# Tuning a nanobody against a DUF6265 protein

The target is a DUF6265 domain-containing protein from Bacteroidota, possibly just one domain of it: MKKALLPLLLIGLLSSCNVAKNPSKALKKLEFLQGNWQYEDQGVHVIEKWNSAPGAMSGTSLLILKGDTAFQENIKVSEVDGKMMYKSTMGKYIIEELKTLPLTRCTARRAVFGNMNQMNSVYICYSFKRGKLFVEMRDLVDNKVIHDKYGLEKIN

The starting binder is a nanobody: QVQLVESGGGLVQAGGSLRLSCAASGSIDDVGSSGWYRQAPGKERELVAAIFPRYGFIYYADSVKGRFTISRDNAKNTVYLQMNSLKPEDTAVYYCAAQDQDDGRRYWGQGTQVTVSS

A model of the two together, with the target as the first chain:
Amino acid sequence: MKKALLPLLLIGLLSSCNVAKNPSKALKKLEFLQGNWQYEDQGVHVIEKWNSAPGAMSGTSLLILKGDTAFQENIKVSEVDGKMMYKSTMGKYIIEELKTLPLTRCTARRAVFGNMNQMNSVYICYSFKRGKLFVEMRDLVDNKVIHDKYGLEKIN
Amino acid sequence: QVQLVESGGGLVQAGGSLRLSCAASGSIDDVGSSGWYRQAPGKERELVAAIFPRYGFIYYADSVKGRFTISRDNAKNTVYLQMNSLKPEDTAVYYCAAQDQDDGRRYWGQGTQVTVSS
């Protein structure tokens, strides 16, 4: 009987909470995001790029279909009022803020923006494991739950 | 490891409807973005419809917009393609594809034949 049970990782709660509440320590832990990451198969191409900047991390998430950019999300992780905040905006198609989420947990391999364990939770979680960057997100848009999980391979 | 099984294909007259299903063995919550492709004889495989939940975005090929609807039933861990107003040019083998979140590889079903007679 093979059921994939994701363990509730309470084990890292105490250490993650402390680091997530200290922006400079949190930013150093977020360095695992740095790089160019992709998923590509038969005309569907997802690229996520992360770069360090003073006091921040900047990201871009692209959906490319048949060689054309269909969607672009621009991301900045930076300190706002003593908290590390994930802020993203839509690219050319829609000019609006998509997400504003506080960093709530981080380690050298995992970052959670928002809250994963609340009813009606909104979050995005990045995990580095098995040489890949895994992304999980949940959002509530027009009263509908949006949930996505996918893995990206490092470019180069 | 995810295995994908398509069903719901068959022979239908032009103007008719079919509903394709794609069931993942194991748990579909290991499956993120998913989509339907088709390949007609002598043609390249093309993306027909896909769900990209991260972006709140659903793709449809121009040739099927307004006639086909992709959807997902979380309770059944199944992705559907509702095909209405079918045309002879929709005749193809239809494949479901999805990425396995544990190994990052894309898996394909064996395909289901859709034949639209005029």

The site lies mostly on the target's β-strands, mixing nonpolar residues such as Val44 and Leu63 with charged ones such as Glu73 and Lys149. The nanobody meets it with its three loops, CDR1 to CDR3, and some framework. Numbering runs sequentially along each chain and follows no antibody scheme.

Each trial changes the best design so far, called the reference, and is compared with it. All structures and outcomes here are computed predictions, so real binding may differ.

## Trial 1: F52R

F52R, in CDR2, brings a large predicted loss. In the reference, Phe52 rests against target Val44, Leu63 and Leu65. The variant cannot be placed reliably on the target, so its contacts are unknown, but a charged side chain probably suits this greasy patch poorly.

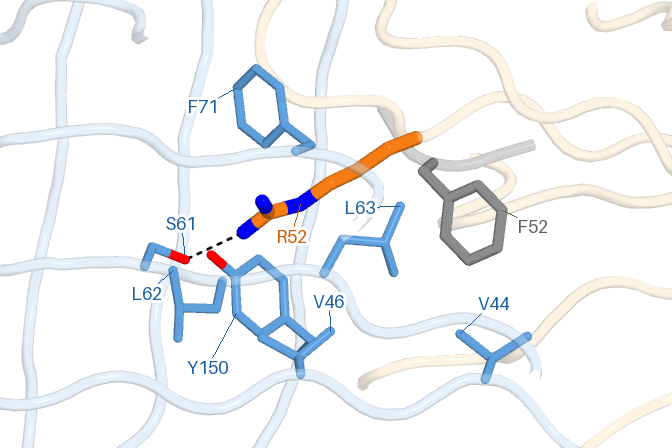
F52R, with the old side chain in gray, the new one in orange and target residues, including Val44 and Leu63, in blue. Dashes in these pictures mark polar contacts in a single prediction; the text counts only contacts that most of the models share.

## Trial 2: R54M and Y59A

Together, the CDR2 changes R54M and Y59A give a large predicted loss. Arg54 normally forms salt bridges with target Glu48 and Glu73, while Tyr59 leans on target Leu65. Methionine has no charge and alanine little reach, so either could be responsible, and the model finds no dependable binding arrangement to inspect.

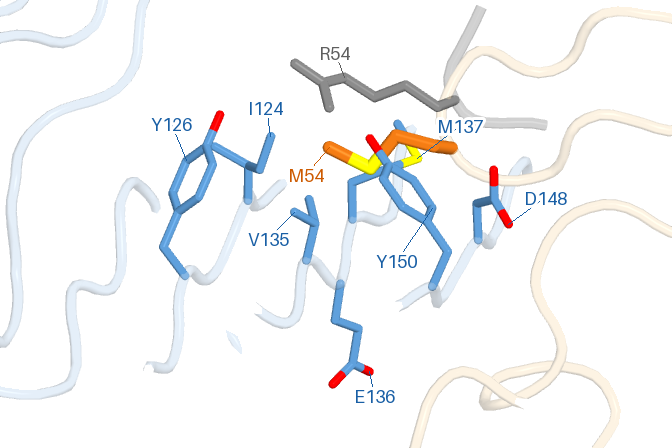
R54M laid onto the earlier design's pose, near target Met137, Asp148 and Tyr150.

## Trial 3: G56R

G56R, also in CDR2, earns a predicted gain and joins the reference. Gly56 makes no consistent contact, whereas arginine reaches target Ile146, plausibly using the nonpolar stem of its side chain. Nearby, binder Arg54 gains a hydrogen bond to target Ser61, and binder Tyr55 settles against target Val46 and Ser61, although some packing is lost elsewhere.

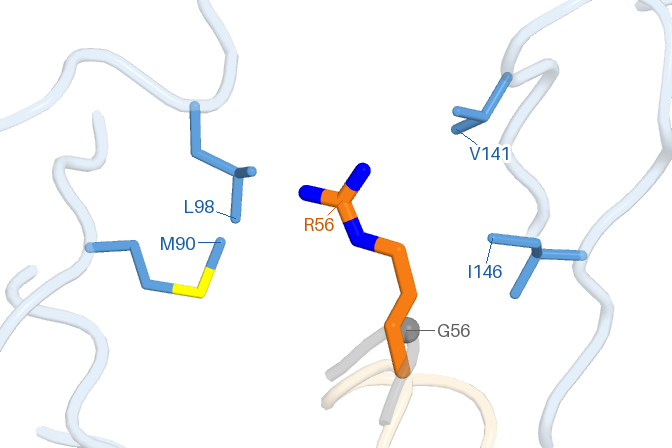
G56R with target Met90, Leu98, Val141 and Ile146.

## Trial 4: P53H and R54M

Pairing P53H with R54M in CDR2 leads to a large predicted loss. The reference has Pro53 against target Asp148 and Arg54 paired with the target's glutamates; the variant has no trustworthy placement. Both trials containing R54M end this way, which suggests that the charge matters, though neither tests it alone.

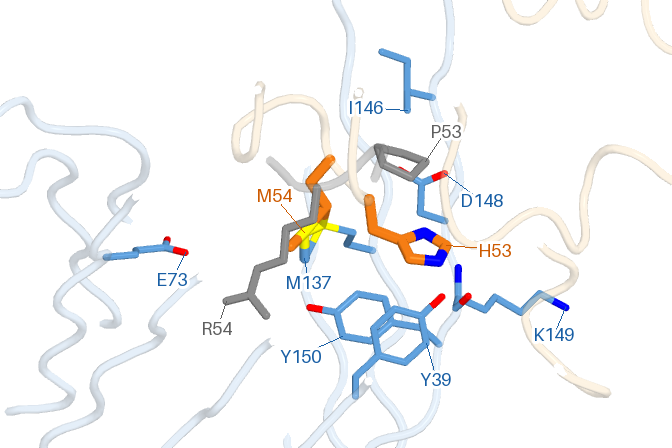
P53H and R54M near target Glu73, Asp148 and Tyr150.

## Trial 5: D30P

D30P, in CDR1, leaves the prediction essentially unchanged, and the reference stays as it is. Asp30 only grazes target His147, Asp148 and Lys149, and proline makes no lasting contact. There seems to be little here to lose.

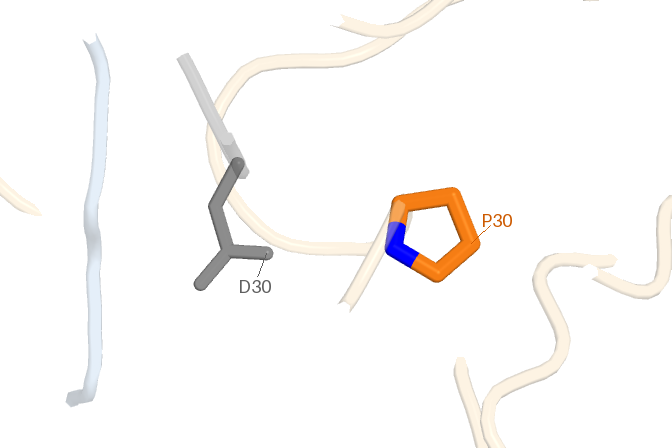
D30P, with the old binder laid onto the new pose and no target residue close enough to draw.

## Trial 6: D30P and F57V

Combining D30P with the CDR2 change F57V yields a predicted gain, and both carry forward. Pro30 again has no regular contact. Phe57 spans target Leu63, Leu65 and Ala70, while valine keeps only Leu63. However, binder Arg56 now reaches target Val141, and binder Tyr59 reaches target Lys66. Since D30P alone is neutral, F57V likely makes the difference, perhaps because a smaller side chain lets its neighbors settle closer.

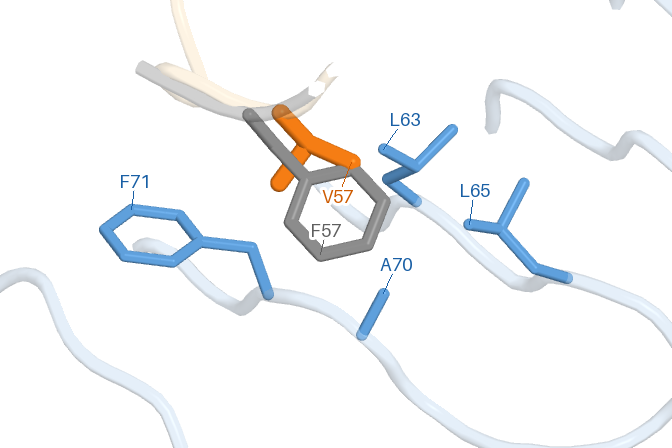
F57V beside target Leu63, Leu65, Ala70 and Phe71.

## Trial 7: P53S and R56G

A large predicted loss follows from P53S and R56G in CDR2. Ser53 keeps proline's contact with target Asp148 and adds a backbone hydrogen bond. Gly56 gives up arginine's packing against target Val141 and Ile146, plus a salt bridge to target Glu97. Both changes may also loosen the loop, and their effects cannot be separated.

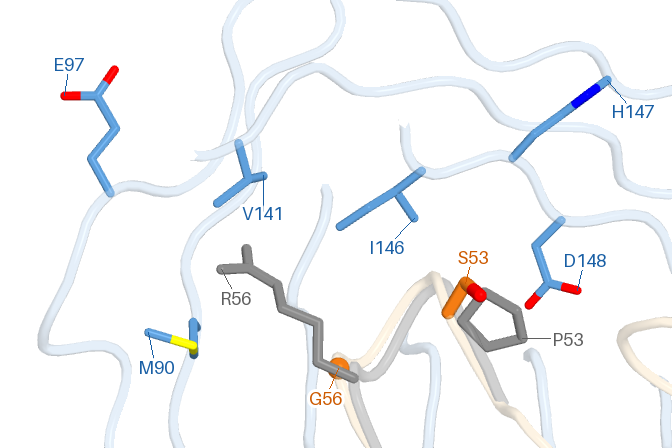
P53S and R56G near target Glu97, Val141, Ile146 and Asp148.

## Trial 8: Y59R

The CDR2 change Y59R comes out as a predicted loss. Arginine lies against target Leu65 and Lys66 just as tyrosine does, but it brings a positive charge close to that lysine. Repulsion is the likely cost.

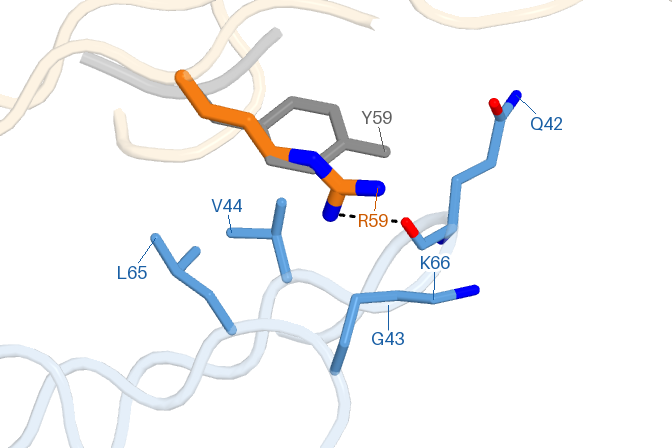
Y59R beside target Val44, Leu65 and Lys66.

## Trial 9: S33I and R106K

S33I in CDR1 and R106K in CDR3 deliver a large predicted gain, and both enter the reference. Ser33 only brushes target Lys149, whereas isoleucine nestles against target Tyr39, Val46 and Tyr150. Lys106 preserves arginine's hydrogen bond to target Tyr39 and salt bridge to target Asp41, and adds packing against that tyrosine. Burying more nonpolar surface is a plausible explanation, but neither change is tested alone.

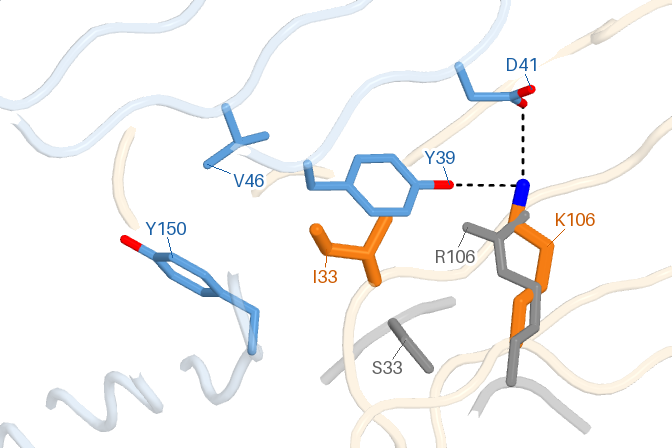
S33I and R106K with target Tyr39, Asp41, Val46 and Tyr150.

## Trial 10: V57W and K106Y

With V57W in CDR2 and K106Y in CDR3, the result is a large predicted loss. Tryptophan extends valine's contact with target Leu63 to Leu65, Ala70 and Phe71. Tyr106 still touches target Tyr39 but loses the hydrogen bond to it and the salt bridge to target Asp41. The binder's framework also loses hydrogen bonds to target Asp41 and Gln42. Wider contact at one position evidently does not guarantee a better fit overall.

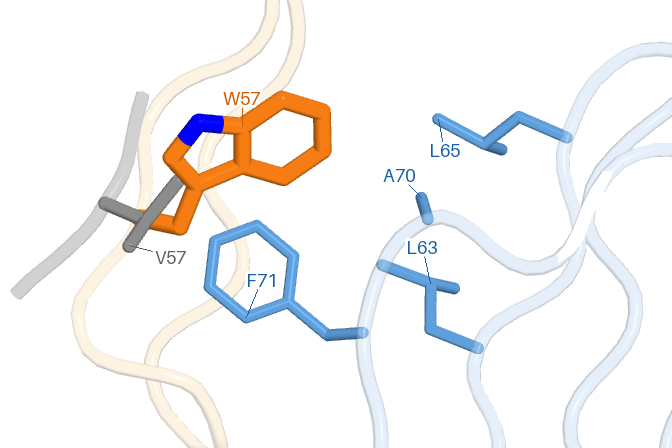
V57W, with the old binder laid onto the new pose, near target Leu63, Leu65, Ala70 and Phe71.

## Trial 11: Q101M

Q101M, in CDR3, produces a predicted gain and is kept. Like glutamine, methionine makes a backbone hydrogen bond to target Lys129 and touches target Lys149, but it also lies against target Phe134 and Tyr150. Its flexible, nonpolar side chain probably suits these aromatic neighbors better than an amide does.

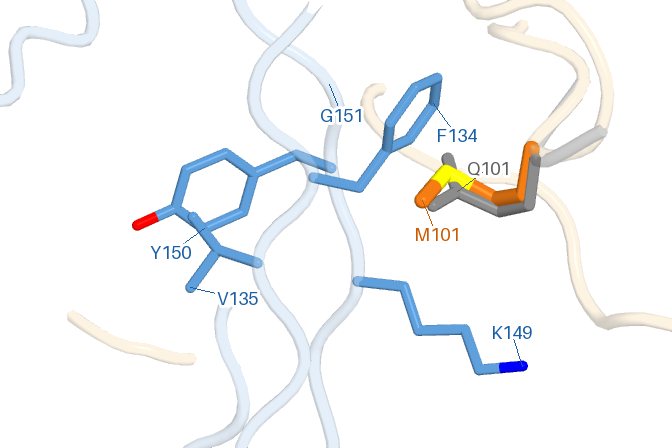
Q101M among target Phe134, Lys149 and Tyr150.

## Trial 12: P53S and M101I

Making P53S in CDR2 alongside M101I in CDR3 causes a large predicted loss. Ser53 again adds a backbone hydrogen bond to target Asp148. Ile101 keeps target Lys149 but loses Phe134, Tyr150 and the bond to Lys129. Shorter and branched, isoleucine may lack methionine's reach, though removing the proline could matter as well.

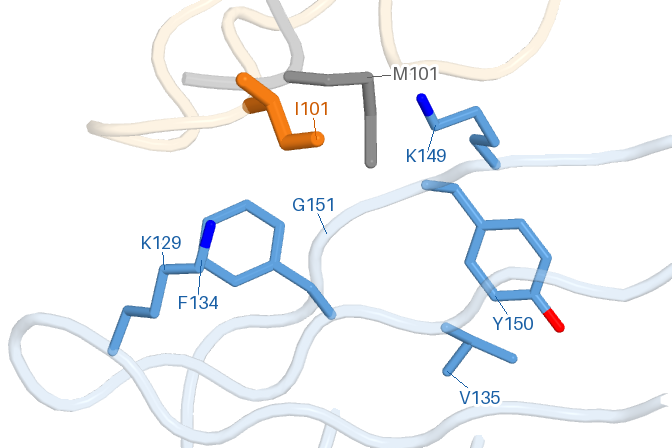
M101I near target Lys129, Phe134, Lys149 and Tyr150.

## Trial 13: P53H

On its own, P53H in CDR2 gives a large predicted loss. Histidine retains contact with target Asp148, adds a backbone hydrogen bond to it and touches target Ile146. Yet despite new polar contacts elsewhere, binder Arg54 stops packing against target Asp148 and Tyr150, and binder Ile33 loses target Val46. Proline may hold the loop in a shape that serves its neighbors, which would also fit the trials containing P53S.

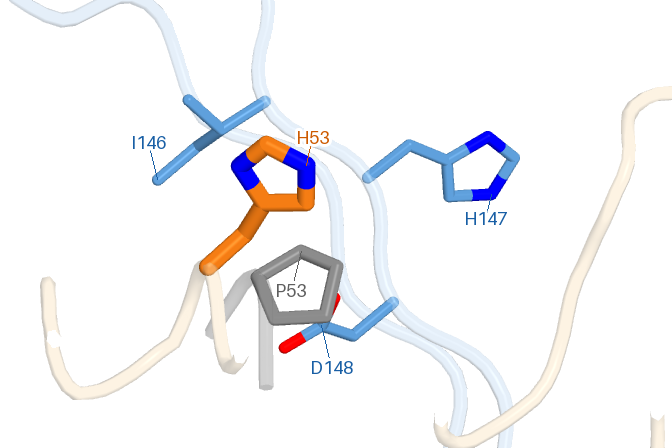
P53H beside target Ile146, His147 and Asp148.

## Trial 14: Y59F and K106Y

Y59F in CDR2 plus K106Y in CDR3 amounts to a predicted loss. Lacking tyrosine's hydroxyl, Phe59 stays against target Leu65 and Lys66 but loses the hydrogen bond to that lysine and the contact with target Val44. Tyr106 again forfeits the polar links to target Tyr39 and Asp41. Either change could account for the outcome.

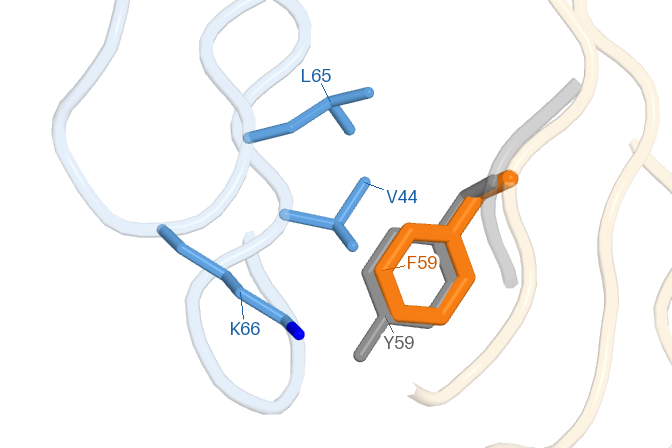
Y59F with target Val44, Leu65 and Lys66.

## Trial 15: F52V and R54N

The CDR2 pair F52V and R54N shows a large predicted loss. Phe52 covers target Val44, Val46 and Leu63, of which valine reaches only Leu63. Asn54 still touches target Met137 and Tyr150 but has none of arginine's salt bridges or hydrogen bonds. Both replacements seem too short for their sites, and asparagine also lacks the charge.

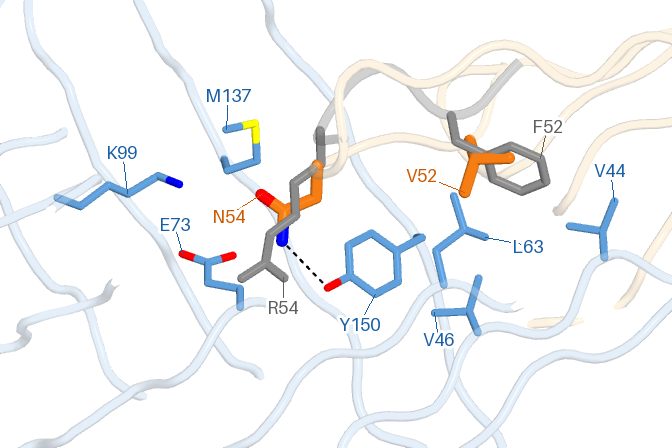
F52V and R54N near target Val44, Val46, Leu63, Glu73 and Tyr150.

## Trial 16: F52I

For F52I, in CDR2, the outcome is a predicted loss. Isoleucine keeps target Val44 and Leu63 but misses Val46, which binder Ile33 and Tyr55 lose too. New contacts with target Lys66 apparently do not compensate. Nonpolar character alone seems insufficient here: the broad phenyl ring may help organize the surrounding cluster.

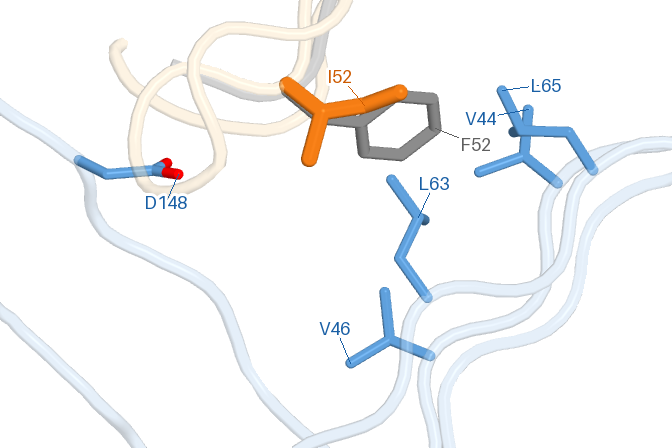
F52I beside target Val44, Val46, Leu63 and Leu65.

## The resulting design: D30P, S33I, G56R, F57V, Q101M and R106K

The best design is the one from trial 11, a large predicted gain over the start with a confidently modelled interface.

Its sequence is: QVQLVESGGGLVQAGGSLRLSCAASGSIDPVGISGWYRQAPGKERELVAAIFPRYRVIYYADSVKGRFTISRDNAKNTVYLQMNSLKPEDTAVYYCAAQDMDDGRKYWGQGTQVTVSS

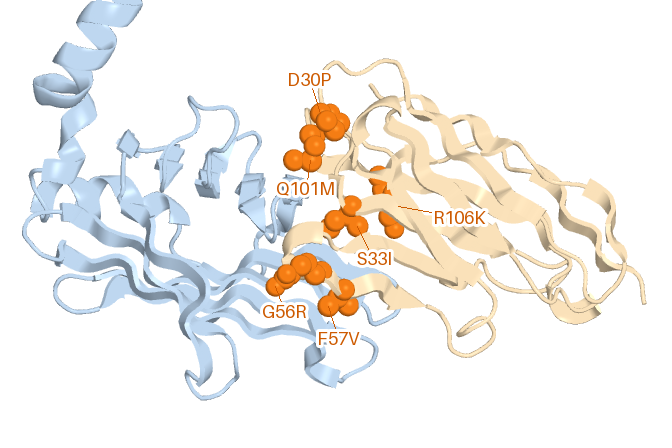
The whole final complex, with the target in pale blue, the binder in pale orange and side chains that differ from the start as orange spheres.

## What this target wants from a binder

The predictions favor an interface centered on CDR2. Binder Phe52 and Tyr55 lay aromatic rings over the patch around target Val46 and Leu63. Binder Arg54 supplies a long, positive side chain for target Glu48 and Glu73, with Pro53 probably shaping the binder's loop. Further along that loop, the favored set is Arg56 reaching target Val141 and Ile146, a compact Val57 on target Leu63, and Tyr59 hydrogen bonding to target Lys66.

In the other loops, the preferred designs have nonpolar side chains around target Tyr150: Ile33, which also meets target Tyr39 and Val46, and the longer Met101, which reaches target Phe134. They also keep a positive charge at binder position 106 for target Asp41. Binder position 30 appears to matter little.

The predictions argue against charged or smaller residues at binder position 52, replacing Pro53, and a positive charge at 59. Removing Arg54, or introducing Trp57, Ile101 or Tyr106, also looks unfavorable, though that evidence comes only from paired changes. A residue that gains contacts can still cost its neighbors theirs, so each change is best judged across the whole interface.